User: The target is the small subunit of nitrite reductase (NADH) from Micrococcaceae: MDSTTSQGTTQGPPAARGKGTRRPSAPDAEGWVDVCAFEDLEVNWGEAAIVAGHEYAVFRTNDDRVFVTDHRDPRSGALVIARGIVGRHGEQHTVASPLYKETYDLTTGQCVAGGEWTLPVYPVRVREGRVQFQPAV

The starting design is an 81-residue minibinder: SLIVRMLVKSPDGKRVVRVTLTIKPGVIFFRYRHVDPARERGRRLTLREVAAMLRRLVERGHITERKARFLYNERRGFLAQ

Folding the sequences together gives this model.
């Protein structure tokens, strides 16, 4: 059992008041970037984000978990993953690329159908109603 | 942060997408959803009008040309579905 960092409802300890304002768009000291409000995400739907010139896909699944992947389909090289079809493969939440139908596990990025490609996935959390993730370095 | 909201219609007019762009330093978040054209009210932009609006955002320094191209392609792709 892997420990997942995707937690749709976890509320962490309150940030210390008086540490000054952390900018939501810049990575904090631990590398977390604030992207959107959790309520901005629709169930089983993907949204696109650009962070520091790199394109990502953000998904909310029907159990209210949040996932962040690359937007670039590793097979085709096209920026299409946020437009993919969110689904299931057994207990795994998945996204199927709209171009060639490769299907990726949203937790691990491993292709579970349609090839041997790997879709990069990123640590993600929900904190105080905000979706945050650790982007590529 | 700058928030831009718009309704975009497909070329045949049968599909409408509500788009919200949230633009802040280092991050652009593109949110969209299909809406019922019969229930949604407001001016619907064509793809050409979206391109013109994105160009204006570039000219005013709100986004780069690379980001404008990305945002245009995202909306076009969803309308083609």
């Amino acid at each position: 059992m892997d420990s997942t960092t995707s937690q749709g409802t976890t509320q962490g300890p309150p940030a210390a008041r008086g540490k000054g304002t952390r900018r939501p768009s810049a990575p904090d000291a631990e590398g977390w970037v604030d992207v959107c409000a959790f309520e901005d995400l629709e169930v089983n739907w993907g949204e696109a984000a650009i962070v520091a010139g790199h394109e990502y896909a953000v998904f909310r699944t029907n159990d209210d978990r949040v996932f962040v992947t690359d937007h670039r389909d590793p097979r085709s090289g096209a920026l299409v993953i946020a437009r993919g079809i969110v689904g299931r493969h057994g207990e795994q939440h998945t996204v199927a690329s709209p171009l060639y139908k490769e299907t990726y596990d949203l937790t691990t990025g491993q292709c579970v159908a349609g090839g041997e490609w790997t879709l990069p996935v990123y640590p993600v959390r929900v904190r105080e109603g905000r979706v945050q993730f650790q982007p590529a370095v | 942060s700058l928030i831009v909201r718009m309704l975009v219609k497909s070329p045949d007019g049968k599909r409408v997408v509500r788009v919200t762009l949230t633009i802040k330093p280092g991050v652009i978040f593109f949110r969209y959803r299909h809406v019922d054209p019969a229930r949604e009210r407001g001016r619907r932009l064509t793809l050409r009008e979206v391109a013109a609006m994105l160009r204006r955002l570039v000219e005013r320094g709100h986004i780069t040309e690379r980001k404008a191209r990305f945002l245009y392609n995202e909306r076009r792709g969803f309308l083609a579905q």

Where do they meet?

Expert: The binder's third strand pairs with a target strand through backbone hydrogen bonds to the target's A48 and I50. Its side chains reach an acidic patch formed by the target's D40, E42 and E47. The binder's second helix lies alongside, over the target's I50, E55, H71 and R83. All structures and binding effects here are computed, not measured, and may be mistaken.

User: What happens with K24F/P25T/I28Q? The binder's K24, on the second strand, forms a salt bridge with the target's D34, while P25 in the loop and I28 on the third strand make backbone hydrogen bonds to the target's S25 and I50.

Expert: It is a large predicted loss against the start, and the mutant has no reliable placement on the target. Removing the salt bridge or putting a polar group beside the target's I50 could be responsible, but the swaps cannot be separated.

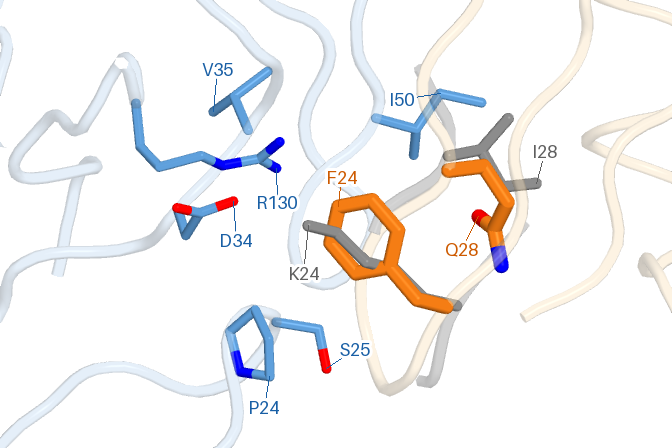
K24F and I28Q overlaid on the earlier pose near the target's S25, D34 and I50, with old side chains gray, new ones orange and target residues blue. Dashes in these pictures mark polar contacts in a single prediction; a bond that most other predictions lack is treated as absent in the text.

User: And K24Q/Y32Q/E74Q? Besides K24 with its salt bridge, this changes strand residue Y32, which rests against the target's W45, and helix residue E74, which hydrogen-bonds to the target's H71.

Expert: Predicted binding is about unchanged, so the start remains the running best. Q24 only grazes the target's D34, but the Q32 backbone bonds to the target's W45 and E47, and Q74 to its H71 and L79. The added bonds may offset the lost salt bridge.

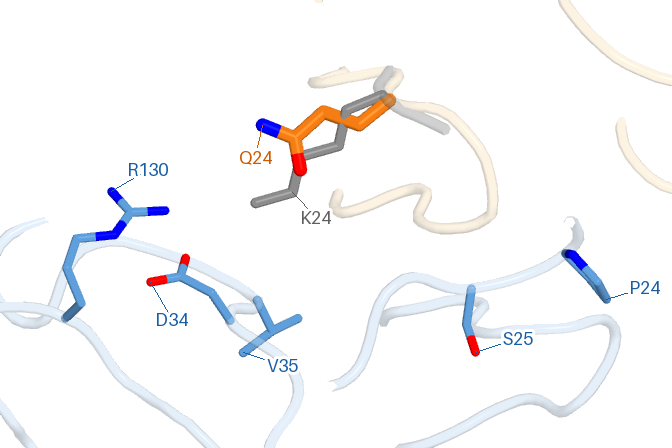
K24Q beside the target's S25, D34 and R130.

User: What about I28V/R31K, both on the third strand? I28 pairs with the target's I50, and R31 lies against the target's D40 and E47, hydrogen-bonding to the D40 backbone.

Expert: This gives a predicted gain and becomes the running best. V28 keeps the pairing and adds side-chain contact with the target's I50, while K31 does what the arginine did. The binder also shifts, moving its F29 from the target's V35 toward D40. Shorter side chains may let the strand settle better, though neither swap can be credited alone.

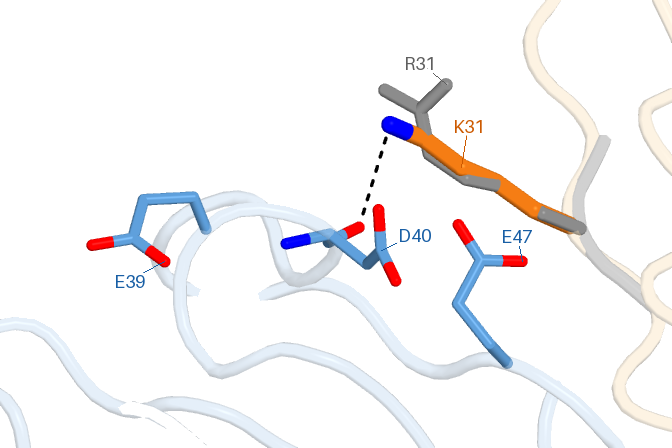
R31K near the target's D40 and E47, with the old binder overlaid on the new pose.

User: How does F30I/F70Q/L71V fare? On the strand, F30 pairs with and touches the target's A48. On the helix, F70 covers the target's A48, I50, E55, H71 and L79, while L71 has no steady contact.

Expert: There is a predicted gain, and all three swaps carry forward. In a shifted pose, I30 touches both A48 and I50 of the target, Q70 hydrogen-bonds to the target's E55 and G53 backbone, and V71 just brushes I50. Glutamine plausibly suits this polar rim while isoleucine covers the nonpolar spot, but their shares are unknown.

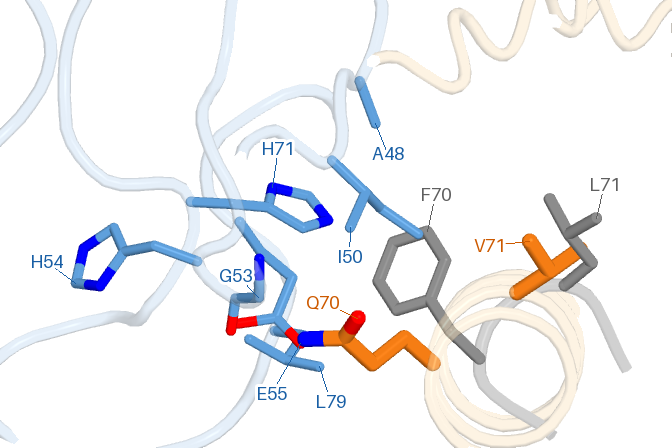
F70Q and L71V among the target's I50, G53, E55 and H71.

User: What does Y32G do? In the running best, Y32 holds the target's E47 only through a backbone hydrogen bond.

Expert: It brings a predicted gain and joins the running best. The G32 backbone bonds to both W45 and E47 of the target, and the binder's E74 reaches the target's A48, although R33 gives up a salt bridge to E47. The ring was apparently contributing little, and removing it may let the backbone fit more closely.

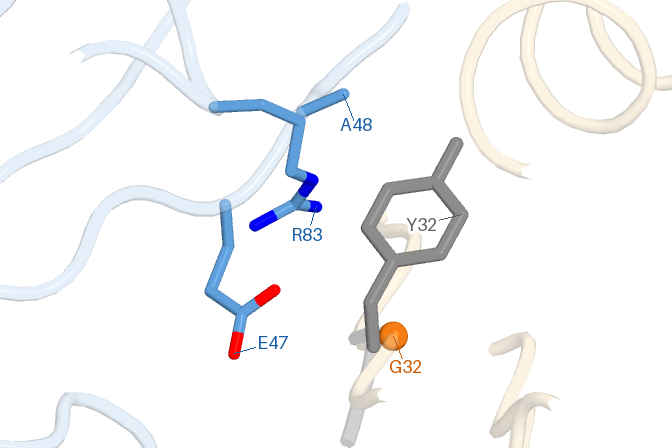
Y32G beside the target's E47, A48 and R83.

User: And V28W/G32F/V71W? V28 and G32 meet the target through their backbones, and V71 lightly touches the target's I50.

Expert: The predicted loss is large, with no convincing docked arrangement. Three bulky rings probably crowd the interface, though no single one can be blamed.

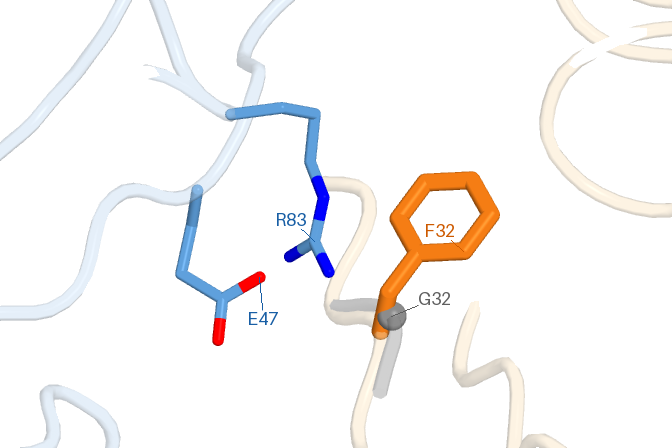
G32F near the target's E47 and R83.

User: What about F29Y/R33L/R66K? F29 sits against the target's C36, D40, L41 and E47, R33 forms a salt bridge with its E42, and helix residue R66 bonds to its G53 backbone.

Expert: This mutant shows a large predicted loss, and its position on the target is uncertain. Leucine cannot keep the salt bridge, and the tyrosine hydroxyl may fit poorly where phenylalanine sat. Lysine might also fall short of the target's G53.

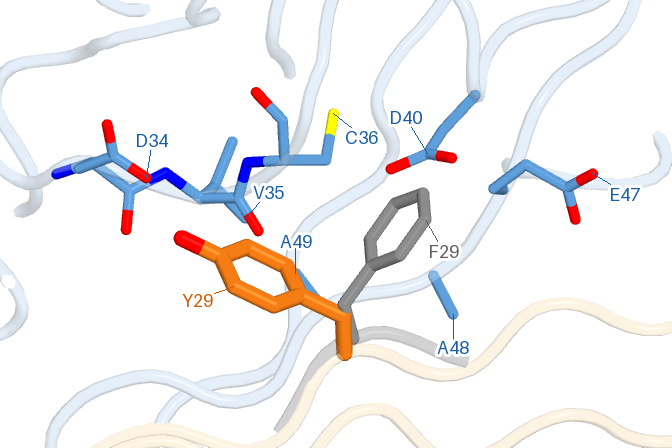
F29Y overlaid on the earlier pose among the target's C36, D40 and E47.

User: How about I30K alone? I30 pairs with the target's A48 and rests on both A48 and I50.

Expert: A large predicted loss follows, leaving no dependable contacts to read. The likely cause is burying a charge against two nonpolar side chains that cannot compensate for its lost water.

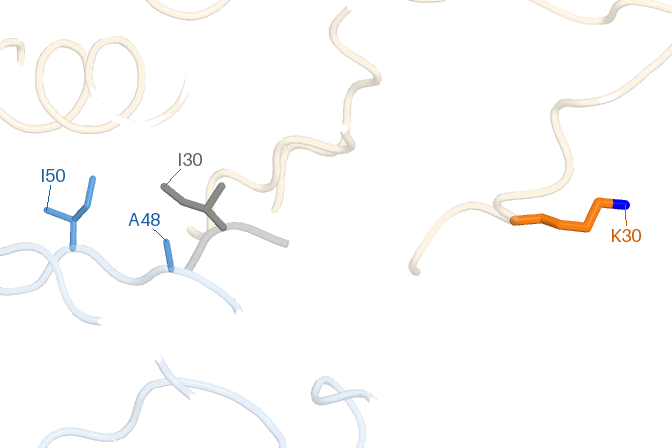
I30K overlaid on the earlier pose beside the target's A48 and I50.

User: And R33Y? R33, on the third strand, lies along the target's E42 and pairs with its charge.

Expert: The result is a large predicted loss without a well-defined complex. Tyrosine, like leucine in the earlier triple mutant, removes the positive charge, which suggests that the salt bridge matters.

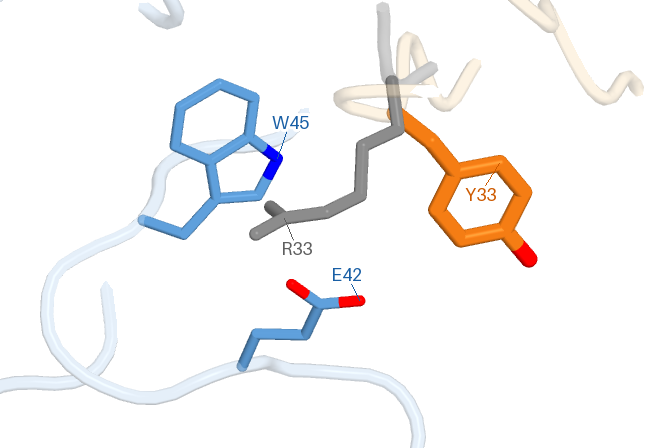
R33Y overlaid on the earlier pose near the target's E42 and W45.

User: What does G32L do? G32 makes backbone hydrogen bonds to the target's W45 and E47.

Expert: It is a predicted loss, so glycine stays. L32 keeps both bonds and adds contact with the target's R83, while the binder's Q70 no longer rests against the target's G53. These contacts do not clearly explain the result, but glycine outdoing both leucine and tyrosine suggests that small size or flexibility helps here.

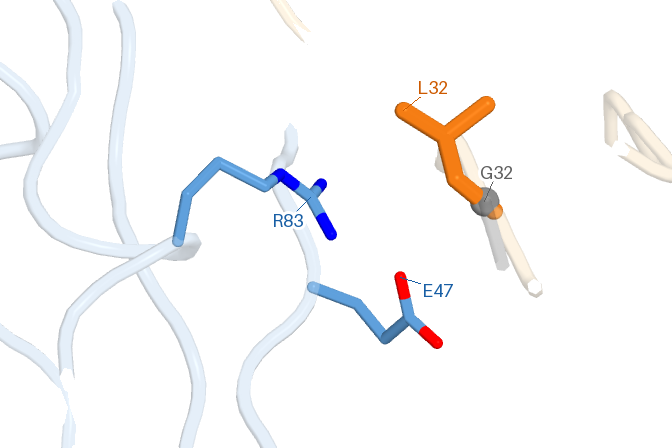
G32L beside the target's E47 and R83.

User: What about V27W/F78E? Strand residue V27 nestles among the target's S25, V35 and V51, and helix residue F78 leans on the target's R83.

Expert: Together they give a large predicted loss and no trustworthy placement. Glutamate could in principle pair with the target's R83, but it removes an aromatic contact, and tryptophan may be too big for the valine's niche.

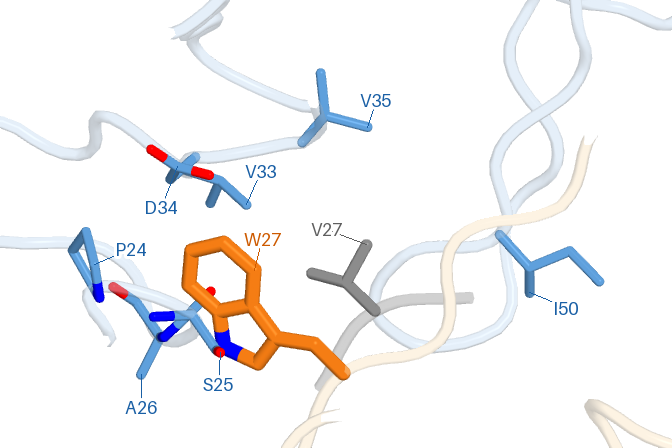
V27W overlaid on the earlier pose near the target's S25, V33 and V35.

User: And K31H? K31 touches the target's D40 and E47 and hydrogen-bonds to the D40 backbone.

Expert: Predicted binding suffers a large loss, and the complex is poorly defined. Histidine is shorter than lysine or arginine and mostly neutral, so it probably serves this acidic patch less well.

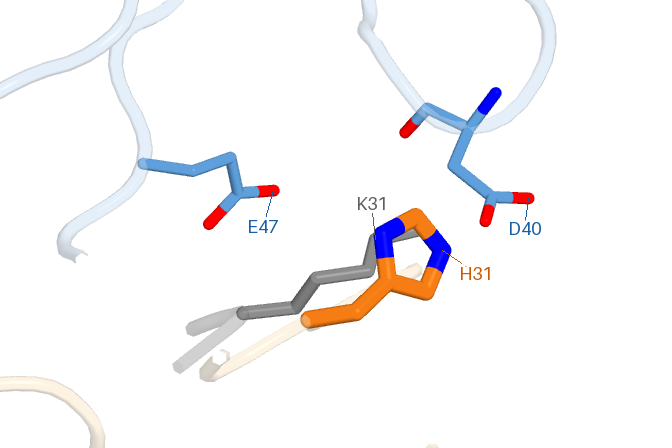
K31H beside the target's D40 and E47.

User: How does V27H fare? It replaces the valine that contacts the target's S25, V35 and V51.

Expert: It comes out as a large predicted loss, with no settled pose. Taken with the tryptophan mutant, this suggests that the niche prefers a compact nonpolar side chain to a ring.

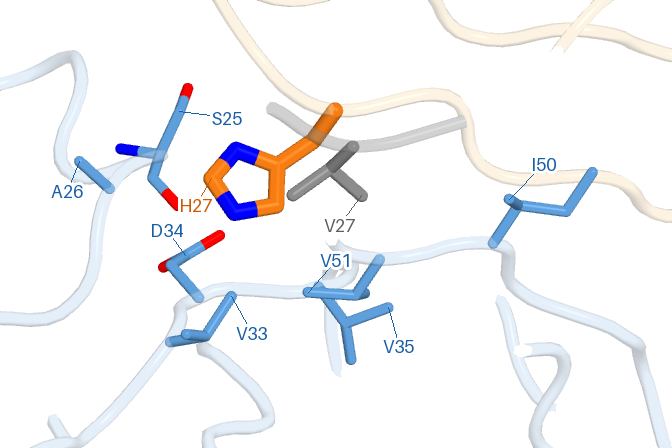
V27H overlaid on the earlier pose among the target's S25, V35 and V51.

User: What about I30T, at the isoleucine lying over the target's A48 and I50?

Expert: The swap causes a large predicted loss, and the binder cannot be placed with confidence. Threonine keeps the branching that suits a strand but is smaller and polar. As with lysine, the missing ingredient seems to be hydrophobic cover.

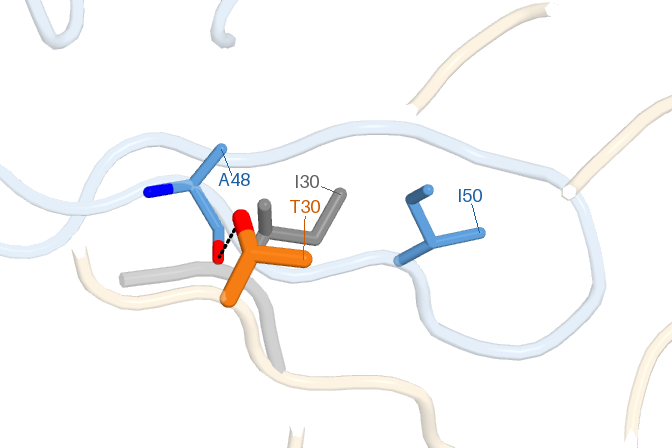
I30T beside the target's A48 and I50.

User: And K31E, at the lysine that meets the target's D40 and E47?

Expert: Here the prediction is a large loss, with no credible bound arrangement. Glutamate is probably repelled by the two acidic residues, and its side chain cannot donate the lysine's hydrogen bond.

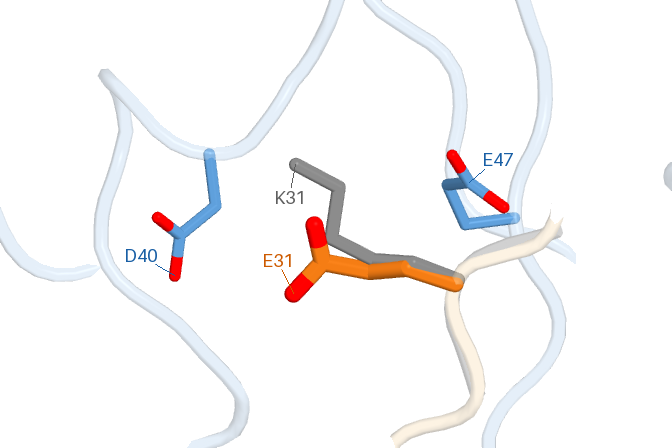
K31E near the target's D40 and E47.

User: What does K67A do? K67, on the second helix, presses against the target's I50.

Expert: It yields a large predicted gain and becomes the running best. A67 hardly reaches the target's I50, but the binder's V28 now rests on that residue and its E74 on the target's H71, while G32 loses its bond to the target's W45. Removing a long, charged side chain from a nonpolar spot may let strand and helix close around it.

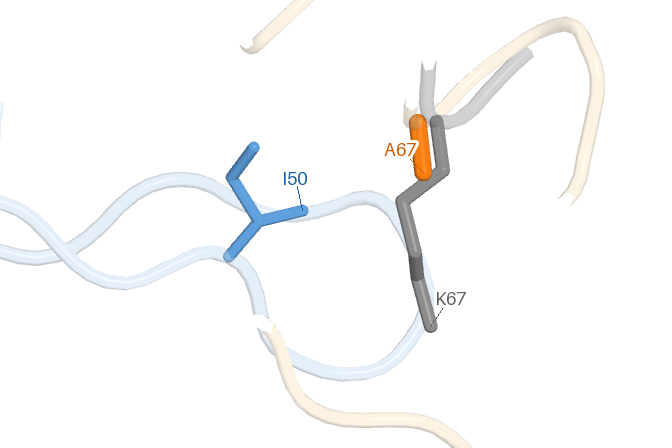
K67A beside the target's I50.

User: And V28A? V28 now meets the target's I50 through both backbone and side chain.

Expert: That is a large predicted loss. A28 keeps the backbone pairing but loses the side-chain contact, suggesting that pairing alone is not enough and the target's I50 needs nonpolar bulk from this position.

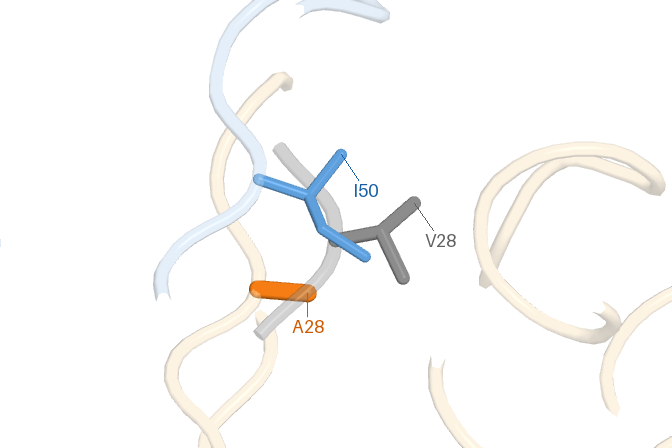
V28A next to the target's I50.

User: What about F29V/E74D/F78R? F29 contacts the target's C36, D40, L41 and E47. E74 bonds to the target's H71 and forms a salt bridge with its R83, and F78 lies against its W45 and R83.

Expert: The combination brings a large predicted loss. V29 touches only the target's V35, D74 keeps the hydrogen bond and salt bridge, and R78 puts a positive charge beside the target's R83. Lost aromatic packing and charge repulsion are both plausible causes.

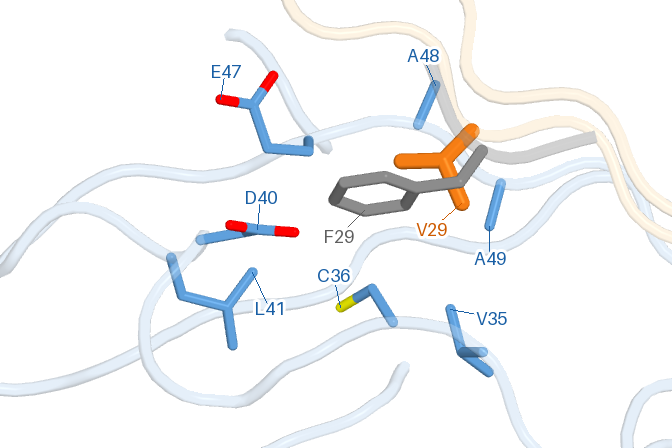
F29V among the target's V35, C36, D40, L41 and E47.

User: Which design is best overall?

Expert: It is the one carrying I28V/F30I/R31K/Y32G/K67A/F70Q/L71V: SLIVRMLVKSPDGKRVVRVTLTIKPGVVFIKGRHVDPARERGRRLTLREVAAMLRRLVERGHITERAARQVYNERRGFLAQ

It shows a large predicted gain over the start, and its interface is modelled with confidence.

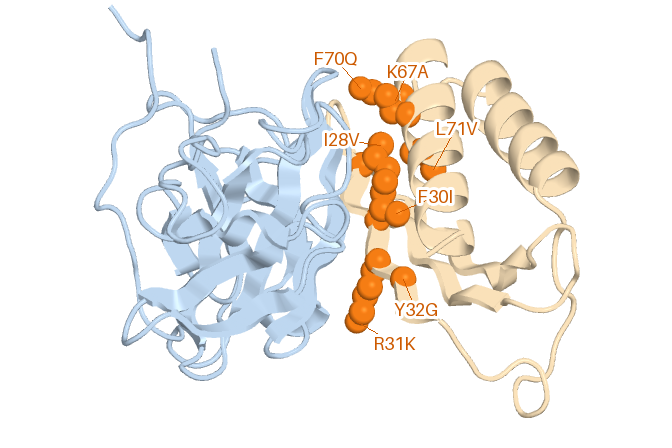
The whole final complex, with the target pale blue, the binder pale orange and side chains that differ from the start as orange spheres.

User: What does this target want from a binder?

Expert: The predictions favor a strand paired with the target's A48 and I50, carrying nonpolar side chains of fitting size: valine at binder positions 27 and 28 and isoleucine at 30. Phenylalanine at 29 also looks useful, though it changes only alongside other swaps. Farther along, they favor positive K31 and R33 facing the target's D40, E47 and E42, with glycine between them.

On the helix, alanine at 67 has the clearest support. The binder's Q70 bonding to the target's G53 and E55, and its E74 and F78 beside the target's R83, belong to the favored interface, as does K24 against the target's D34, but none is tested alone.

The predictions disfavor rings at binder position 27, trimming 28 to alanine, polar or charged groups at 30, bulk at 32, and losing the positive charge at 31 or 33.